A nanobody against a cyanobacterial carbon dioxide concentrating mechanism protein

A surface made of short strands and loops sets a binder a mixed chemical problem. Exposed backbone groups need hydrogen-bond partners, prolines and valines offer small greasy patches, and charged side chains lie among them, content to stay in water. The site here was such a surface, on a carbon dioxide concentrating mechanism protein from Cyanophyceae, and the binder was a nanobody. All structures, gains, losses and ties described here were computed, not measured.

Target sequence: MGAYSNVQDGAVIHGDPGQPTVLADYVTVGHRAVIHSAHIERGCLIGIGAIVLNGVRIGAGSTIGAGAVVTKDVPPQSLVLGIPGKVVRAVTETDVAEQIAHAQKYHQLALAHAGRGTTLGFEAHP

Starting nanobody: DVQLVESGGGLVQAGGSLRLSCAASGFTISDSNTYWGRQAPGKGREWVSGIYADGGGTAYASSVKGRFTISRDNAKNTLYLQMNNLKPEDTALYYCVKQLGDDDYYNDNTYDGYYWGQGTQVTVSS

Structure prediction before any mutation:
Amino acid sequence: MGAYSNVQDGAVIHGDPGQPTVLADYVTVGHRAVIHSAHIERGCLIGIGAIVLNGVRIGAGSTIGAGAVVTKDVPPQSLVLGIPGKVVRAVTETDVAEQIAHAQKYHQLALAHAGRGTTLGFEAHP
Amino acid sequence: DVQLVESGGGLVQAGGSLRLSCAASGFTISDSNTYWGRQAPGKGREWVSGIYADGGGTAYASSVKGRFTISRDNAKNTLYLQMNNLKPEDTALYYCVKQLGDDDYYNDNTYDGYYWGQGTQVTVSS
Repeated sequence: MGAYSNVQDGAVIHGDPGQPTVLADYVTVGHRAVIHSAHIERGCLIGIGAIVLNGVRIGAGSTIGAGAVVTKDVPPQSLVLGIPGKVVRAVTETDVAEQIAHAQKYHQLALAHAGRGTTLGFEAHP
Repeated sequence: DVQLVESGGGLVQAGGSLRLSCAASGFTISDSNTYWGRQAPGKGREWVSGIYADGGGTAYASSVKGRFTISRDNAKNTLYLQMNNLKPEDTALYYCVKQLGDDDYYNDNTYDGYYWGQGTQVTVSS
């Protein structure tokens, strides 16, 4: 799992032997999402309840919409919606930066709760 | 029928430039999500860049951002990839790619949601 990545409550991350799930830096995996033997590149947001099937590579800066089922590789900076998931448009550079910033904020909040960082509510904001 | 014909590849020294072209027929390029992908020897396919329908923007893999520029000429129904500051690791077979629509079914025995052309070779010598 890469730097500043976070996996929210109820998310299931699994990899078959020889086919591990890989999360790069600044990845957010939403509540109840399921990722199976997939590669999630830098700065991606995996929406609440989304499913990413084995063998899939999710390109950097992509957003997988809530509840989407991703069965095929996703190009970089792609917004994917639906069942089966389809790329509908680009994720803007601004939105990619916001996704990365939210991953950073989540990491700082986790450190504060563990007593290893700044106090809760006093964080570096992007 | 849908066809994607890539051209413009060749041998170039590191630091050099090439411009790839993809002549599209059988569909209107401005109405589709189209991409450049590549496959280096002994490696899997990877996405390079995308340009989206209806002003949906452009996207780039992190390894080429700032060096490559995707564009299209709607009047010529042609997709381009301007590649600058080429590196030996850019050596690959470069493919023009069309995302299949809801009613599109371009079956060459693949159901991956994308139609890939035959490719044009780019070789970057050190």

Residues are numbered sequentially along each chain, not by an antibody scheme. At the start, the binder's Tyr35, Trp47 and Tyr114 gathered around the target's Pro75, while its Asn33 and Gln99 hydrogen-bonded to the backbone of the target's Val87. Each design was made from the best design so far and compared with it, and all substitutions were in the binder.

D112S, in CDR3, ranked about the same as the starting design. Asp112 had rested against the target's Lys72, which the shorter serine only grazed, and the binder's Lys65 lost its hydrogen bond to the target's Gln77. Neither contact appeared to be worth much, and the substitution was not kept.

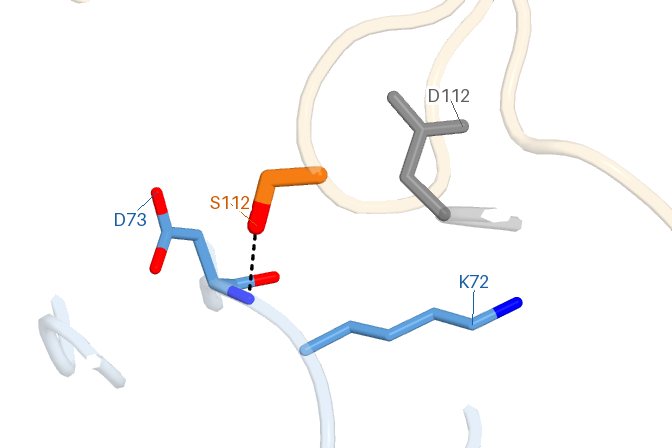
D112S beside the target's Lys72 and Asp73, with the old side chain in gray, the new one in orange and target residues in blue. Dashes in these pictures mark polar contacts in a single prediction; some don't hold up in repeat predictions, and the text doesn't count them.

The CDR2 substitution T58V was predicted to make little difference. Thr58 had brushed the target's Gln77 and Ala90, and valine brushed only Ala90. Trading a hydroxyl for a methyl presumably counted for little so near the edge of the interface, and threonine stayed.

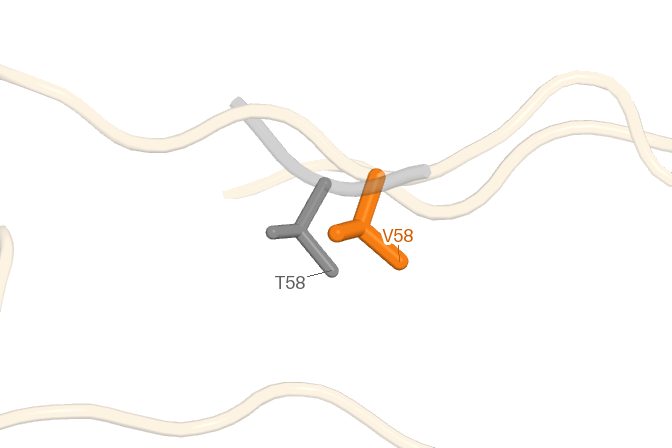
T58V, with no target residue close enough to be drawn.

Y52E, also in CDR2, was expected to hurt and was discarded. Tyr52 had lain against the target's Val87, Arg89 and Ala90 and hydrogen-bonded to its Ser78. With glutamate, the nanobody could not be placed reliably on the target. A carboxylate might seem a natural partner for Arg89, but the likely need here was a broad nonpolar face, which glutamate lacks.

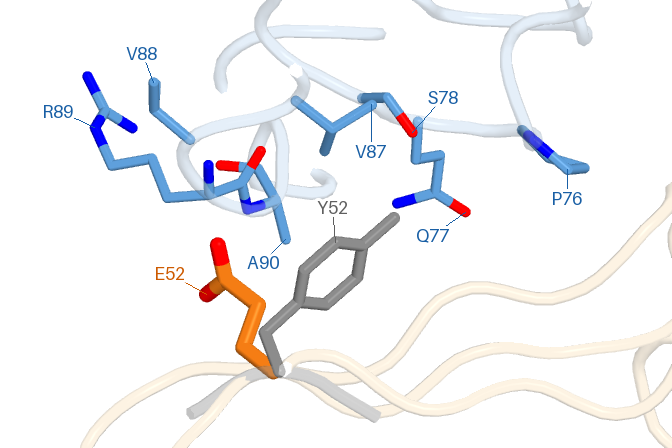
Y52E laid onto the earlier design's pose, with the target's Pro76 to Ser78 and Val87 to Ala90.

With Y52F, the design ranked better and became the best design so far. Phenylalanine kept the packing on the target's Val87, Arg89 and Ala90 but gave up the hydrogen bond to Ser78. A backbone hydrogen bond between the binder's Gly56 and the target's Ala90 also disappeared. The ring therefore seemed to be the useful part, and the hydroxyl may have cost more to remove from water than its bond repaid.

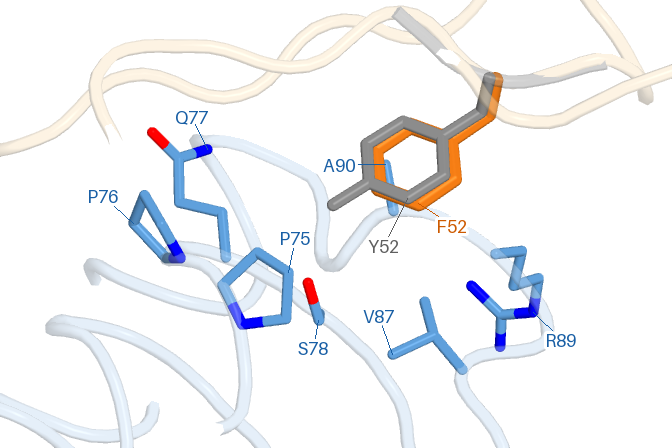
Y52F among the target's Pro75 to Ser78, Val87, Arg89 and Ala90.

Q99L, in CDR3, was predicted to destabilize the complex, so glutamine was retained. The amide of Gln99 had hydrogen-bonded to the backbone of the target's Val87, and the leucine design gave no trustworthy binding arrangement. Leucine is similar in size but cannot make that bond, and it may have left a backbone group covered without a partner.

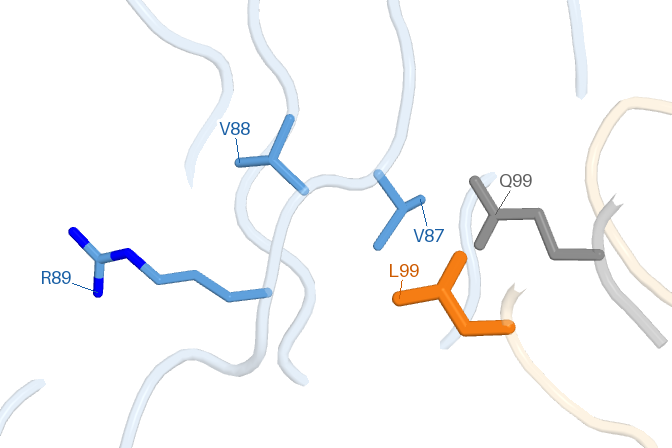
Q99L next to the target's Val87, Val88 and Arg89.

Further along CDR3, Y105E left the ranking essentially unchanged and was set aside. Neither tyrosine nor glutamate held a consistent contact with the target, so the new charge apparently had nothing to act on.

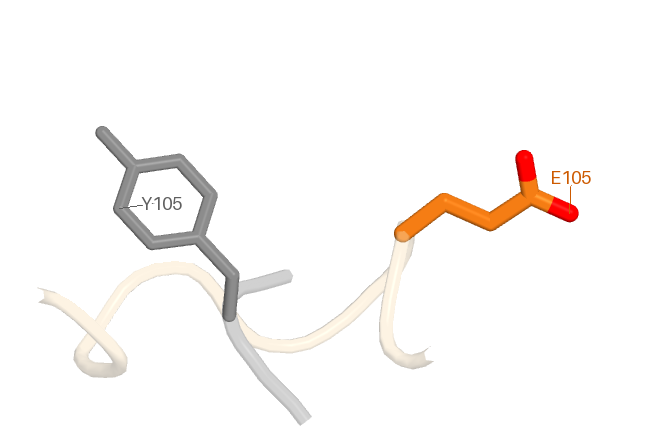
Y105E, with the old binder laid onto the new pose and no target residue near enough to draw.

Y105L was expected neither to help nor to hurt, and Tyr105 remained. Leucine, too, found no lasting contact. Aromatic, acidic and aliphatic side chains had fared alike, as would suit a position facing solvent in this version of the loop.

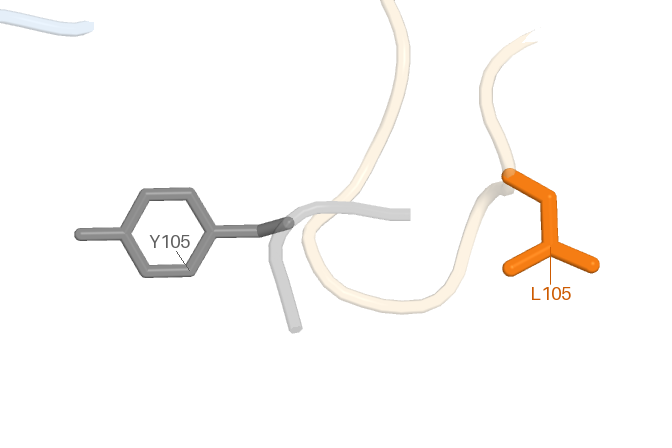
Y105L, with the old binder laid onto the new pose and no target residue within drawing range.

The design carrying A59P, in CDR2, ranked worse and was dropped. Ala59 had sat against the target's Gln77, whereas with proline the placement of the nanobody was uncertain. Proline removes a backbone NH and restricts the chain, so it may have distorted the segment that meets this target loop.

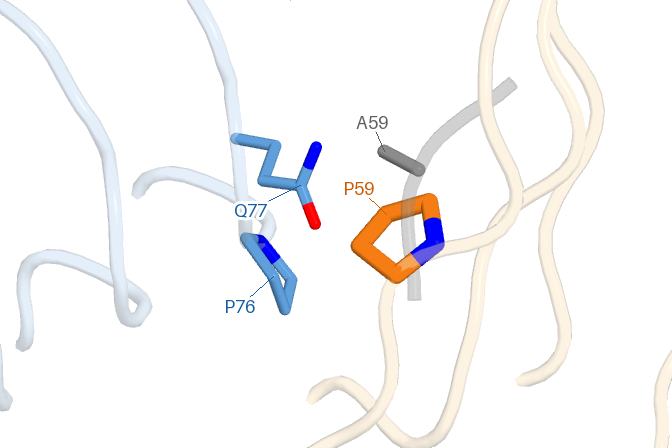
A59P near the target's Pro76 and Gln77.

Y114W, in CDR3, was expected to hurt and was not carried forward. In the best design so far, Tyr114 only lightly touched the target's Asp73, Pro75 and Val87. Tryptophan pressed more firmly on Pro75, but the backbone of the binder's Tyr60 lost a hydrogen bond to the target's Gln77. The larger ring may have bought its local contact by shifting the nanobody.

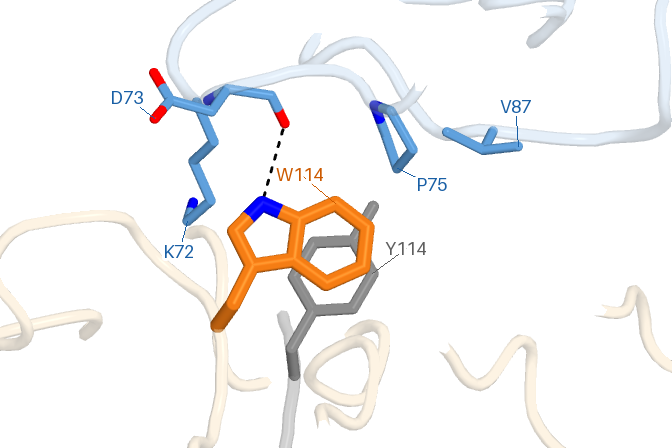
Y114W with the target's Lys72, Asp73, Pro75 and Val87.

Y35W, in CDR1, was predicted to stabilize the complex and joined Phe52 in the best design so far. Both the old and the new ring packed on the target's Pro75, and the backbone bond from the binder's Gly56 to the target's Ala90 returned. Aromatic faces stack well on proline, and at this position the broader indole probably covered it better without crowding the interface.

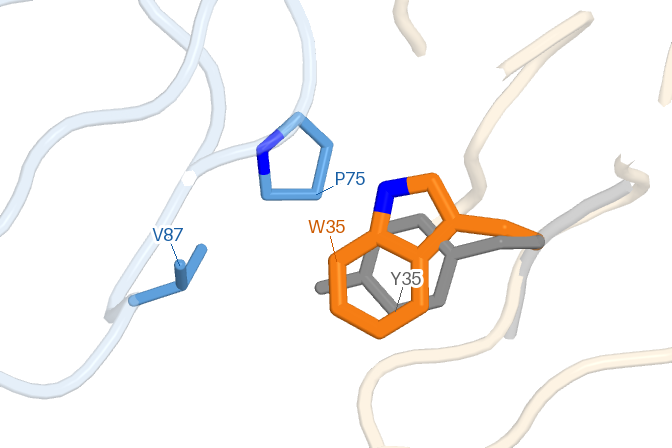
Y35W beside the target's Pro75 and Val87.

A59T ranked better and was carried forward as well. Threonine lay against the target's Gln77 just as alanine had, so the contacts did not explain the gain. It may have filled the space a little better while keeping the backbone NH and extended shape that proline would disturb.

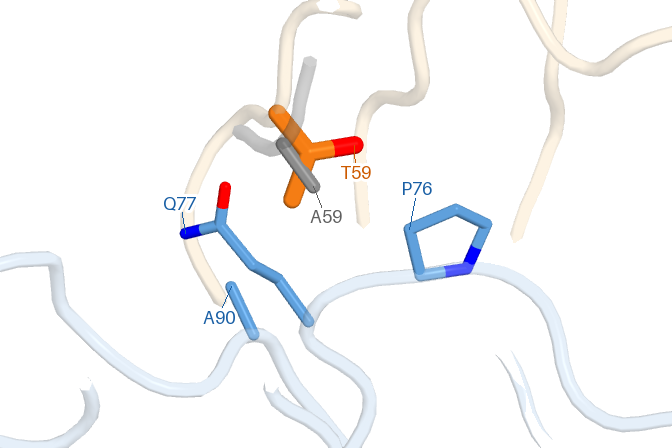
A59T with the target's Pro76, Gln77 and Ala90.

F52Y, which restored the original residue, was predicted to destabilize the complex, and phenylalanine stayed. Tyrosine made the same packing contacts and recovered the hydrogen bond to the target's Ser78, while the binder's Asp112 came close to the like-charged Asp73 of the target. That repulsion may have contributed, but phenylalanine had now been preferred in two backgrounds, suggesting that the hydroxyl was a net cost.

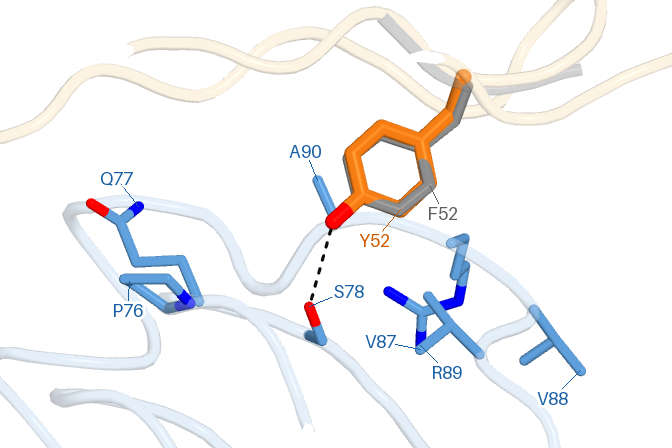
F52Y among the target's Pro76 to Ser78 and Val87 to Ala90.

T58K and D112N, made together, were expected to help, and both entered the best design so far. Thr58 had grazed the target's Ala90, and lysine made no persistent contact. Asp112 had only skimmed the target's Lys72 and Asp73, whereas asparagine hydrogen-bonded to Asp73, and the binder's Asp108 gained a salt bridge to Lys72. An amide can donate to a carboxylate that an aspartate would repel. Serine had earlier removed the charge without benefit, so the new bond may have mattered, but neither substitution was tested alone and the credit could not be divided.

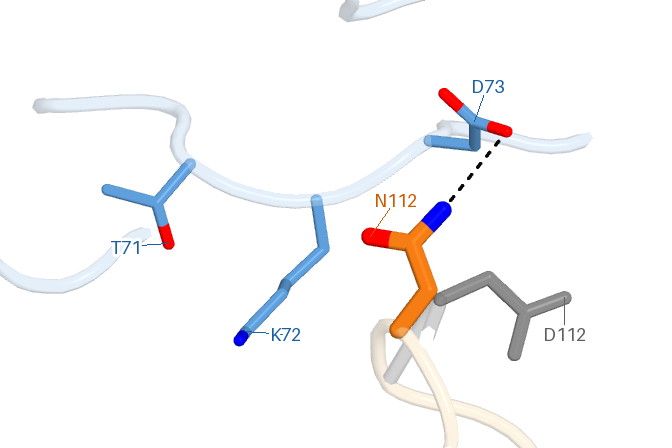
D112N beside the target's Thr71, Lys72 and Asp73.

The CDR3 pair D108E and G113R ranked worse and was not kept. Glutamate did not maintain the salt bridge from Asp108 to the target's Lys72. Arginine lay against the target's Lys72 and Lys86, both of like charge, where glycine had hardly reached Lys72. The backbone of the binder's Tyr111 gained a hydrogen bond to Lys72, but that of Leu100 lost one to Lys86. The binder's Tyr105, which by then packed on the target's Lys72 and Pro84, lost those contacts. The loop seemed to have rearranged, and either substitution could have been responsible.

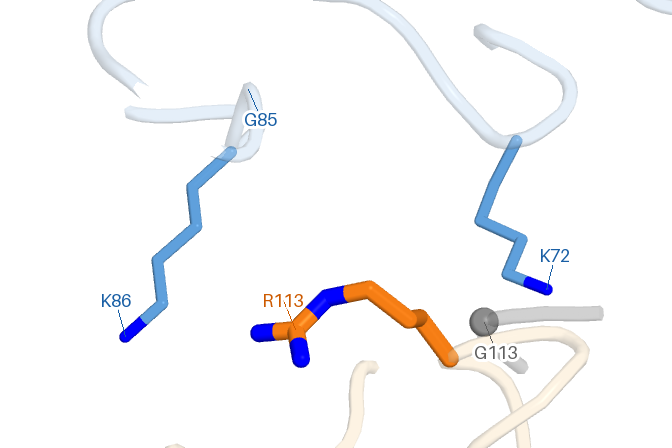
G113R with the target's Lys72, Gly85 and Lys86.

G113D was predicted to destabilize the complex, and glycine was retained. Aspartate packed on the target's Lys72, but the binder's Asp108 lost its salt bridge to that lysine, and the backbone bond between the binder's Gly56 and the target's Ala90 broke. Designs with either charge at position 113 had now lost that salt bridge, suggesting that the loop needed the small size or flexibility of glycine.

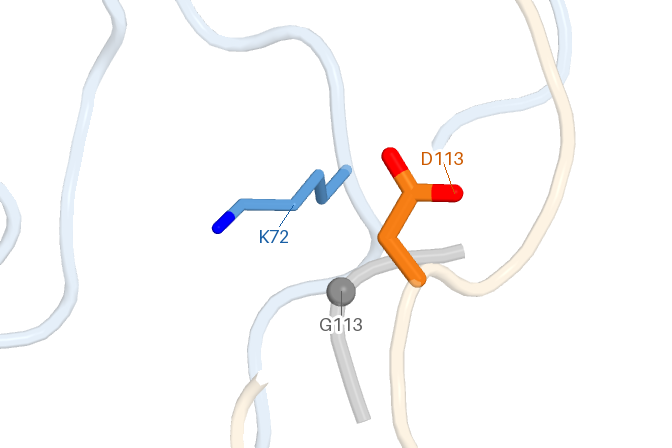
G113D next to the target's Lys72.

The best design overall carried Y35W, Y52F, T58K, A59T and D112N. It ranked far better than the start, although its predicted interface was only moderately confident.

Final nanobody: DVQLVESGGGLVQAGGSLRLSCAASGFTISDSNTWWGRQAPGKGREWVSGIFADGGGKTYASSVKGRFTISRDNAKNTLYLQMNNLKPEDTALYYCVKQLGDDDYYNDNTYNGYYWGQGTQVTVSS

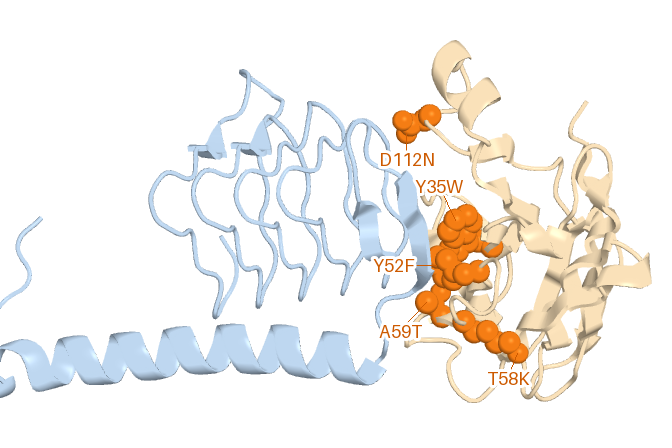
The whole final complex, with the target in pale blue, the binder in pale orange and the side chains that differ from the start as orange spheres.

The predictions favored aromatic cover for the target's nonpolar patches: the binder's Trp35, alongside Trp47 and Tyr114, around Pro75, and a plain phenyl ring at position 52 against Val87, Arg89 and Ala90. They favored a glutamine at binder position 99 for the backbone of Val87, which Asn33 also engaged, and a threonine at 59 against Gln77. Along the target's charged stretch, the preferred design paired Asp108 with Lys72, Asp102 with Lys86 and a neutral Asn112 with Asp73, with Tyr105 lying over both lysines, though these roles were not isolated. The things to avoid, by the same predictions, were a carboxylate or ring hydroxyl at binder position 52, leucine in place of the amide at 99, proline at 59, a larger ring at 114 and a charged side chain in place of Gly113.